# Side-chain replacements in a nanobody against the extended synaptotagmin-2 C2 domain

The exposed face of a β-sheet poses a chemical problem: its polar groups are already well served by water, so a binder must compensate for each one it buries while covering what nonpolar surface there is. The site on this C2 domain of mouse extended synaptotagmin-2 consisted mostly of strands, bordered by loops, with polar, acidic and small hydrophobic side chains intermixed.

Target sequence: PLGQIQLTIRHSSQRNKLIVVVHSCRNLIAFSEDGSDPYVRMYLLPDKRRSGRRKTHVSKKTLNPVFDQSFDFSVSLPEVQRRTLDVAVKNSGGFLSKDKGLLGKVLVVLASEELAKGWTQWY

Starting nanobody: EVQLVESGGGLVQPGGSLRLSCAASGFTDFGSYKIGWVRRAPGKGEELVARILPEFGITYYADSVKGRFTISADISKNTAYLQMNSLRVEDTAVYYCARGKIGPPNPGRFDIWGQGTLVTVSS

Predicted complex (target, then binder):
């Protein structure tokens, strides 16, 4: 029922990092008559500490934001393949309540032999 | 010195076509940047018309031009293109080529701009 997000996901053994590029979203739900102010936040589960959280900038007044931001998580290839990337698209309005602003969520399982080569996909 | 030089603008009738080019010089890693076309019409703000991430082959188009415009890049020539078909009067604007970084930390904005090329669609 929610929109889609396009991500590129790759592991660099040279840098010992999971690299995630957050490209764009499309067809998000409007939270107000002016649309939404989306941003994306990610965790590399099971780590849910704020120090491990990654966030994009806020894209104001759009249902089709373009972010084009890359992020990395320091992790070995064997370890990351046991983990899941938790991606949520949220609205940055003046919300004070819990769960406010969720526009979409996807869990990306990273147990893949293609992770070193990487992939780009809409979710 | 890093430069972007646009060409291919001009006067065209409604329904016509133009192909804009954006030649980059001074880049050591052209394919790793995002390249976009932004237009400014008289009395109006900026509109991101299209952008491409050449390394990934990923494109984005504004709804106003989707299906009519095509962005492409030739990494070997350090050049991006905007093929504009089925042109309309409202496409009249100065078109700027722009470059932005994707790597972290990254605000997701363009940092190098060309001087622009005028496209006039008029009968």
């Amino acid at each position: 029922p929610l929109g889609q997000i396009q991500l590129t996901i790759r592991h660099s053994s040279q840098r010992n990092k999971l690299i995630v590029v957050v490209h764009s979203c499309r067809n998000l739900i409007a939270f107000s008559e002016d649309g939404s102010d989306p941003y994306v936040r990610m965790y590399l589960l099971p780590d849910k500490r704020r120090s491990g959280r990654r966030k994009t900038h806020v894209s104001k007044k759009t249902l089709n934001p373009v972010f084009d931001q890359s992020f990395d998580f320091s992790v070995s290839l064997p370890e990351v393949q046991r983990r899941t990337l938790d991606v949520a698209v949220k609205n940055s309005g003046g919300f004070l309540s819990k769960d406010k602003g969720l526009l979409g969520k996807v869990l990306v399982v990273l147990a893949s032999e293609e992770l070193a080569k990487g992939w780009t996909q809409w979710y | 010195e890093v430069q972007l030089v646009e060409s291919g603008g001009g006067l065209v009738q409604p329904g016509g076509s133009l192909r804009l080019s954006c030649a980059a010089s001074g880049f050591t890693d052209f394919g790793s940047y995002k390249i976009g076309w932004v237009r400014r019409a008289p009395g109006k703000g900026e509109e991101l018309v299209a952008r491409i991430l050449p390394e990934f082959g990923i494109t984005y188009y504004a709804d106003s031009v989707k299906g009519r415009f095509t962005i492409s890049a030739d990494i070997s020539k350090n050049t991006a293109y905007l093929q504009m078909n089925s042109l309309r009067v409202e496409d009249t604007a100065v078109y700027y080529c722009a470059r932005g970084k994707i790597g972290p930390p990254n605000p997701g904005r363009f940092d190098i701009w060309g001087q622009g090329t005028l496209v006039t669609v008029s009968s």

Numbering runs sequentially along each chain and follows no antibody scheme. All structures were predicted, and each effect came from comparing computed interfaces, with nothing measured.

In the starting model, the binder's K34 (CDR1) and R51 (CDR2) formed salt bridges with target D68. From CDR2, L53 rested against target H23, F56 against T8, I58 against H23 and T120, and Y60 against V66. In CDR3, I102 hydrogen-bonded to target S70, and N106 to target D68 and Q69. Each design was compared with the parent sequence, meaning the best one up to that point.

## R to N at position 51, G to N at position 108

Once these replacements were introduced, the nanobody became a weaker binder in the prediction. It could not be placed reliably on the target. Neutral asparagine cannot reproduce R51's salt bridge to target D68, although the added side chain at CDR3 position 108 may also have mattered.

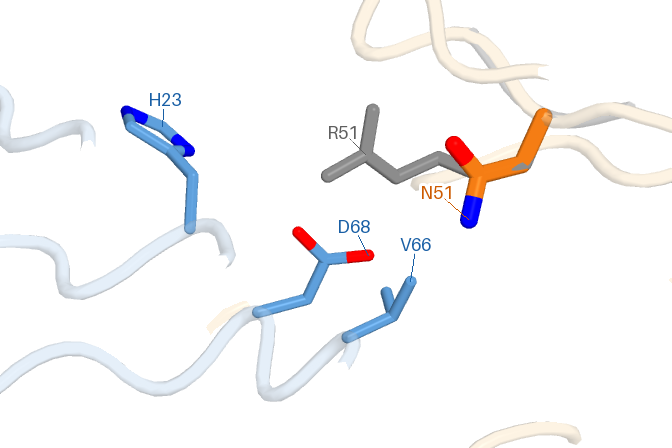
R to N at position 51, overlaid on the parent's pose near target H23, V66 and D68, with the old side chain gray, the new one orange and target residues blue. Only one of the repeated predictions is pictured each time, with dashes for its possible hydrogen bonds; the discussion ignores those that don't recur across predictions.

## I to V at position 58, K to G at position 101

Binding-wise, this variant was predicted to be greatly improved. The shorter V58 kept target H23 but gave up T120, while CDR3 position 101 only grazed target D68 before and after. Elsewhere, the binder's F56 gained packing against target V21, and I102 against D68, suggesting that the loops had settled differently. Both replacements entered the parent sequence.

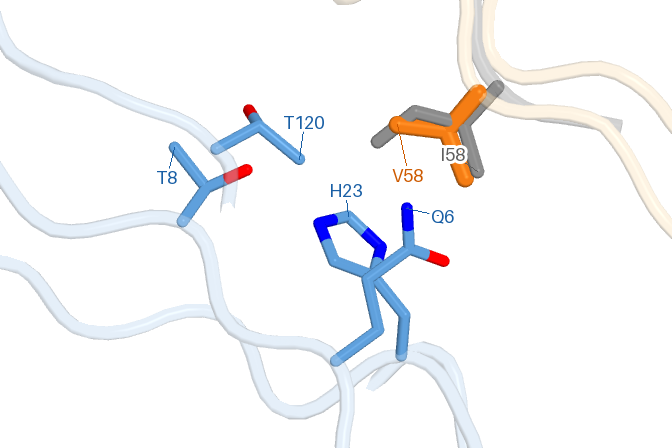
I to V at position 58, with target Q6, T8, H23 and T120.

## R to K at position 51, P to L at position 107

When this pair was introduced, the modelled complex was far weaker. Its geometry was too uncertain to give new contacts. Lysine kept the charge facing target D68 but lacked arginine's broad hydrogen-bonding head. P107 had merely brushed target H57, so its replacement may have acted through CDR3 shape.

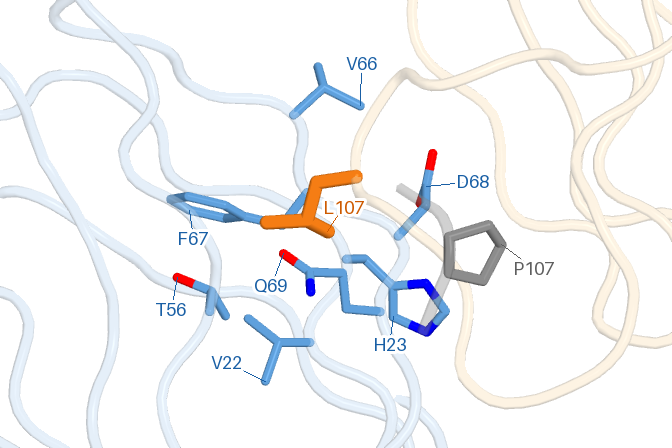
P to L at position 107, overlaid on the parent's pose near target F67, D68 and Q69.

## R to N at position 51, I to Y at position 102

These replacements in the binder greatly weakened predicted binding, and no dependable arrangement emerged. Both original residues had lain against target D68, so losing a salt bridge while adding a bulky ring nearby was a plausible cause.

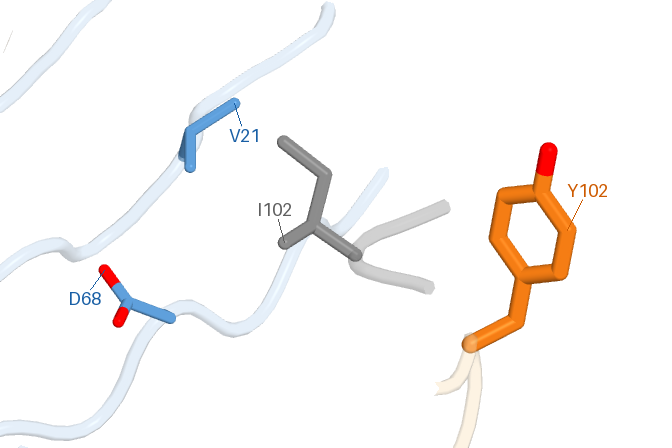
I to Y at position 102, overlaid on the parent's pose near target V21 and D68.

## N to H at position 106, G to L at position 108

Following these CDR3 replacements, the complex showed severely impaired computed binding. In the parent sequence, N106 had skimmed target Q69, and G108 had skimmed F67 and Q69. Larger residues may not have fitted there, but the variant's placement was too doubtful to tell.

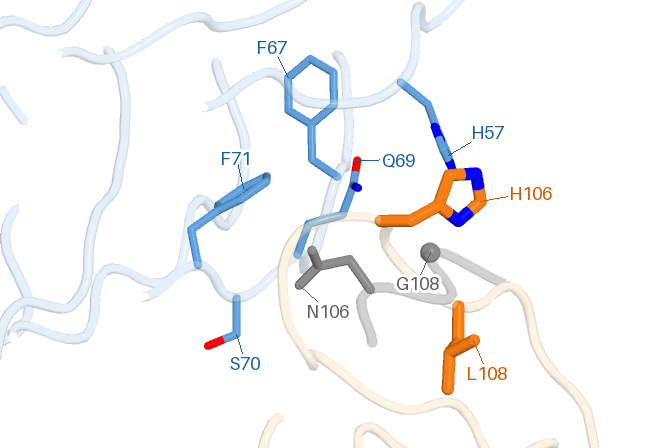
N to H at position 106 and G to L at position 108, overlaid on the parent's pose near target H57, F67 and Q69.

## G to S at position 103

Once serine was introduced, the nanobody became a tighter predicted binder. Like glycine, it made only slight contact with target S70, but the neighboring binder residue I102 gained packing against target V21. Serine may have helped indirectly by restricting the CDR3 backbone. It was carried forward.

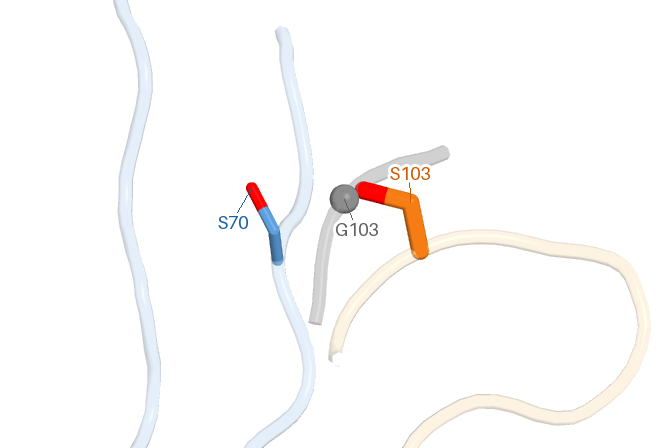
G to S at position 103, with target S70.

## S to N at position 103, G to F at position 108

Binding-wise, this design was strongly impaired in the model. Position 103 stayed in glancing contact with target S70, while F108 gained packing against target H57. These contacts did not explain the loss; the loop may have needed glycine's backbone freedom.

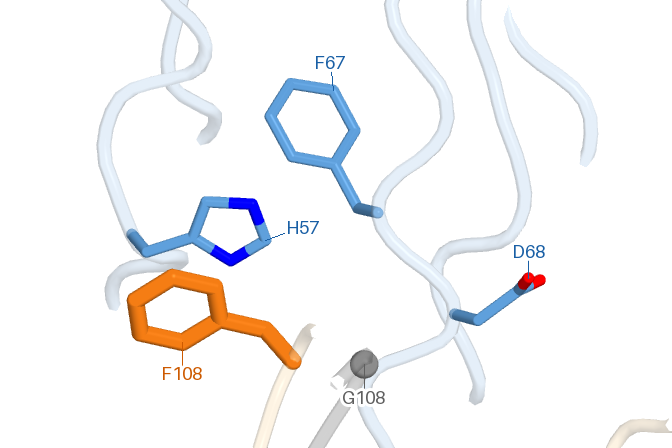
G to F at position 108, with target H57, F67 and D68.

## G to V at position 108, R to L at position 109

When these replacements were introduced, the predicted complex was much weaker. V108 lost glycine's light contacts with target F67 and D68, and the binder's P107 no longer packed against target Q69. Neither residue at 109 engaged the target consistently. Branched valine may have distorted CDR3, though its effect was not isolated.

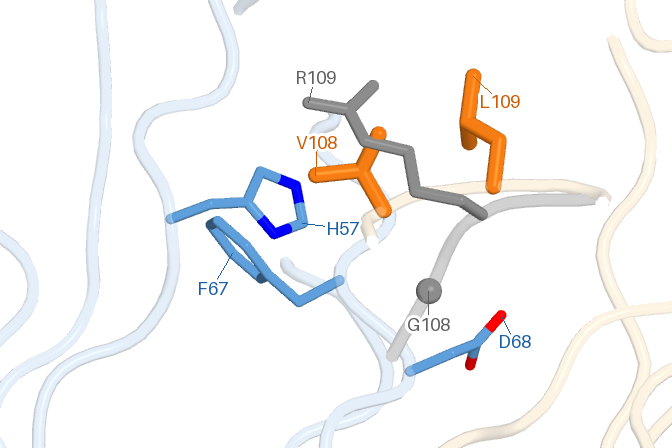
G to V at position 108 and R to L at position 109, with target H57, F67 and D68.

## K to R at position 34, P to N at position 107

This pair in the binder weakened modelled binding. R34 preserved the salt bridge to target D68, whereas N107 traded proline's packing against target Q69 for a faint touch on H57. Either that loss or arginine's extra bulk could have been responsible.

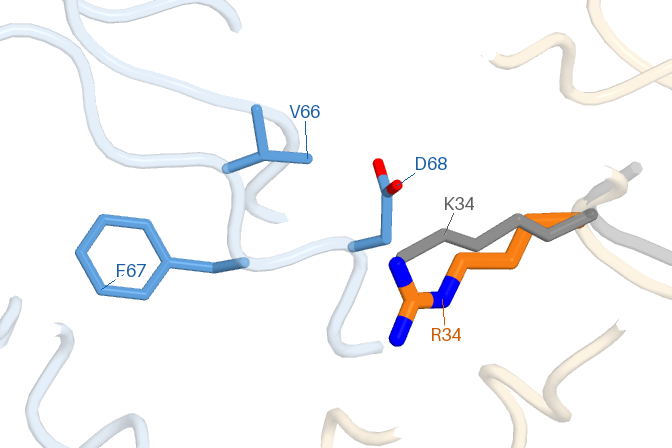
K to R at position 34, with target V66, F67 and D68.

## K to H at position 34

Following this replacement, the complex showed greatly impaired predicted binding and no trustworthy orientation. Histidine is shorter than lysine and mostly uncharged at neutral pH, so it probably could not sustain the salt bridge to target D68.

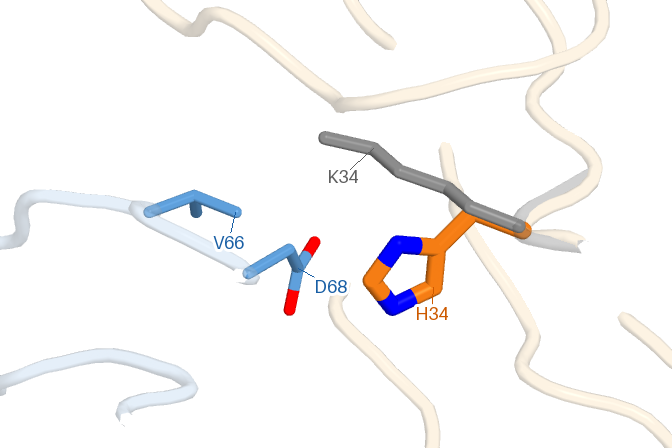
K to H at position 34, overlaid on the parent's pose near target V66 and D68.

## R to K at position 51, F to Y at position 56

Once these CDR2 replacements were introduced, the nanobody was expected to bind far more weakly. K51 still formed a salt bridge with target D68, and Y56 kept target T8 and V21 but lost H23. Lysine may have held the loop in a different position, but the two effects could not be separated here.

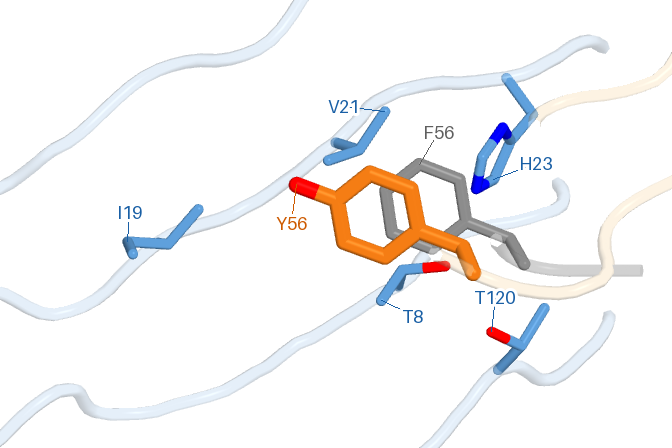
F to Y at position 56, with target T8, V21 and H23.

## L to F at position 53

Binding-wise, the phenylalanine variant was computed to be heavily impaired, with no well-defined docking position. L53 had only lightly met target H23 and D68, yet this part of CDR2 may have lacked room for a rigid ring.

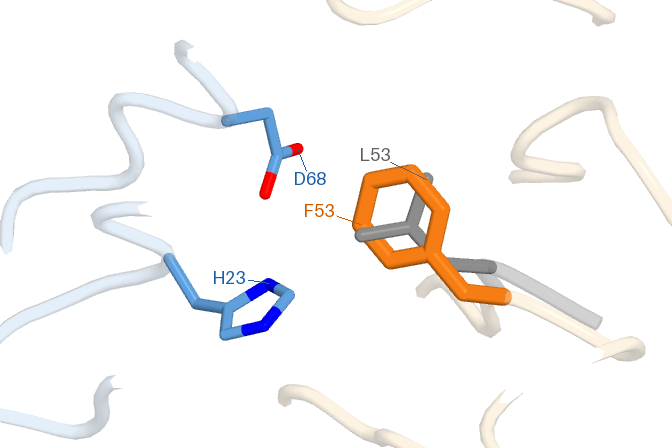
L to F at position 53, with target H23 and D68.

## F to Y at position 56, P to G at position 107

When this pair was introduced, the predicted complex was tighter. Y56 retained packing against target T8, V21 and H23. G107 only grazed target H57, D68 and Q69, but the adjacent G108 now made a backbone hydrogen bond with D68, perhaps allowed by the more flexible loop. Tyrosine was therefore acceptable in this setting, casting suspicion on K51 in the earlier pairing. Both replacements joined the parent sequence.

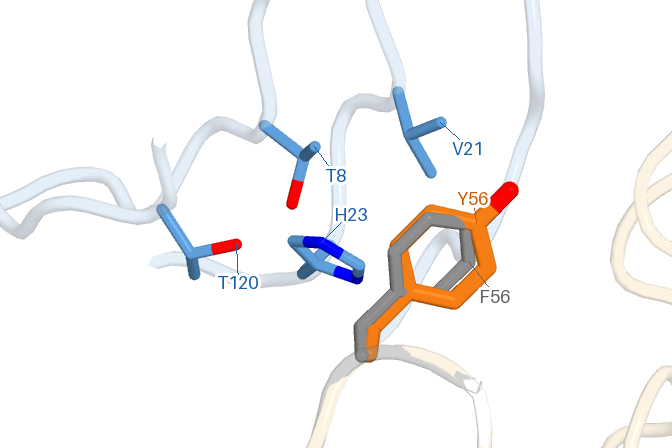
F to Y at position 56, with target T8, V21, H23 and T120.

## G to I at position 108

Isoleucine at this binder position sharply weakened computed binding. The backbone hydrogen bond to target D68 vanished, as did the packing of the binder's R51 against target V66. Made alone, this replacement supported the inference that position 108 needed glycine's small size or flexibility.

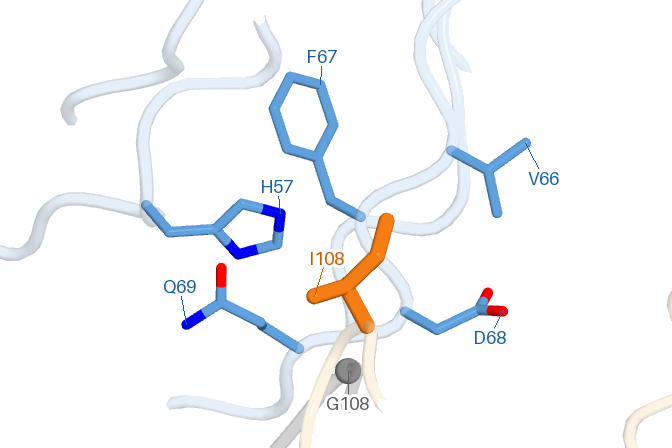
G to I at position 108, with target H57, V66, F67, D68 and Q69.

## I to Y at position 102

Following this replacement, the complex showed impaired binding in the prediction. Y102 kept the backbone hydrogen bond to target S70 and the contact with D68, but lost packing against V21 and S70. The binder's R51 also lost target V66. A flat ring apparently fitted this patch less well than branched isoleucine.

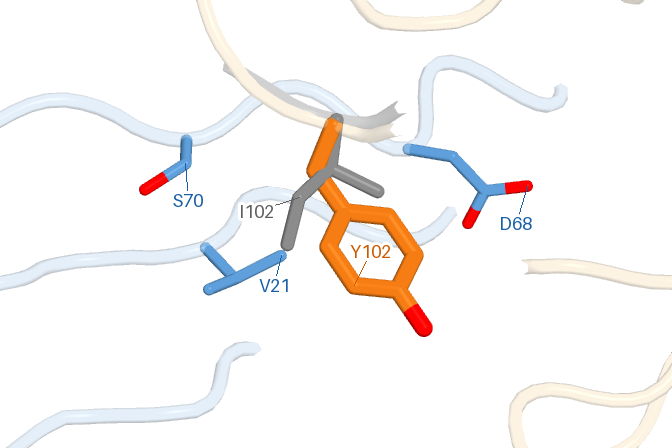
I to Y at position 102, with target V21, D68 and S70.

## Y to S at position 56, I to K at position 102

Once these replacements were introduced, the nanobody became a much weaker predicted binder, and its position on the target was unresolved. Both original residues had covered target V21. Serine was probably too small, and lysine too polar, to do the same.

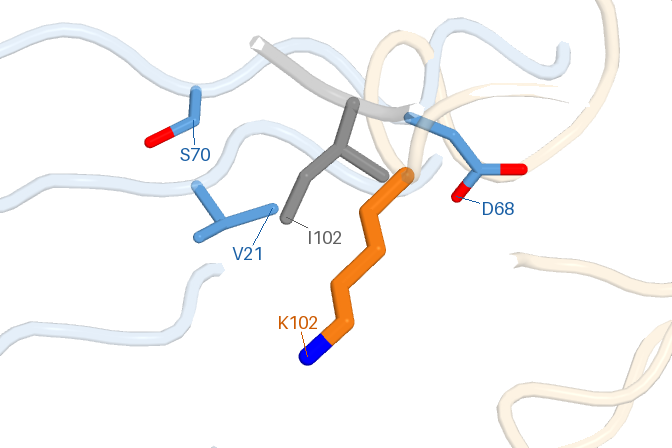
I to K at position 102, overlaid on the parent's pose near target V21, D68 and S70.

## The resulting design and what the target favored

The best design carried F to Y at position 56, I to V at position 58, K to G at position 101, G to S at position 103 and P to G at position 107. Its predicted binding was far better than the starting nanobody's, and its interface was modelled with confidence.

Final sequence: EVQLVESGGGLVQPGGSLRLSCAASGFTDFGSYKIGWVRRAPGKGEELVARILPEYGVTYYADSVKGRFTISADISKNTAYLQMNSLRVEDTAVYYCARGGISPPNGGRFDIWGQGTLVTVSS

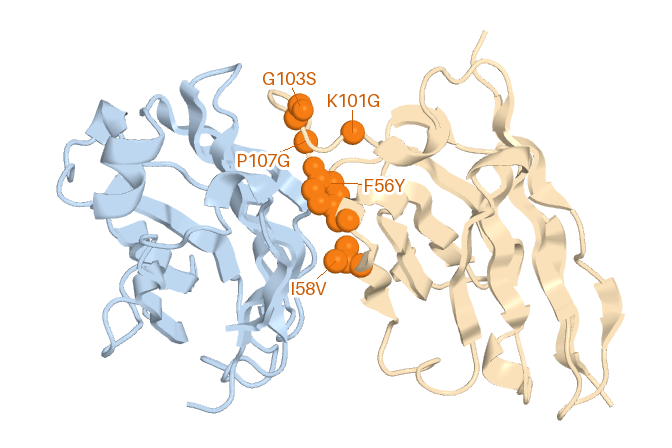
The whole final complex, with the target pale blue, the binder pale orange and side chains that differ from the start as orange spheres.

The predictions favored a binder organized around target D68, with salt bridges from lysine at 34 and arginine at 51, packing from leucine at 53, and a backbone hydrogen bond from glycine at 108. Next to this polar center, they favored an aromatic ring at 56 over target T8, V21 and H23, and isoleucine at 102 against target V21, D68 and S70, its backbone paired with that of S70. The binder's V58 covered target Q6 and H23, while Y60 and framework L48 joined R51 against target V66.

Small CDR3 residues fared well: serine at 103 on its own, and glycines at 101 and 107 as members of pairs. The predictions disfavored histidine at 34, aromatic rings at 53 or 102, and every design that replaced R51 or G108.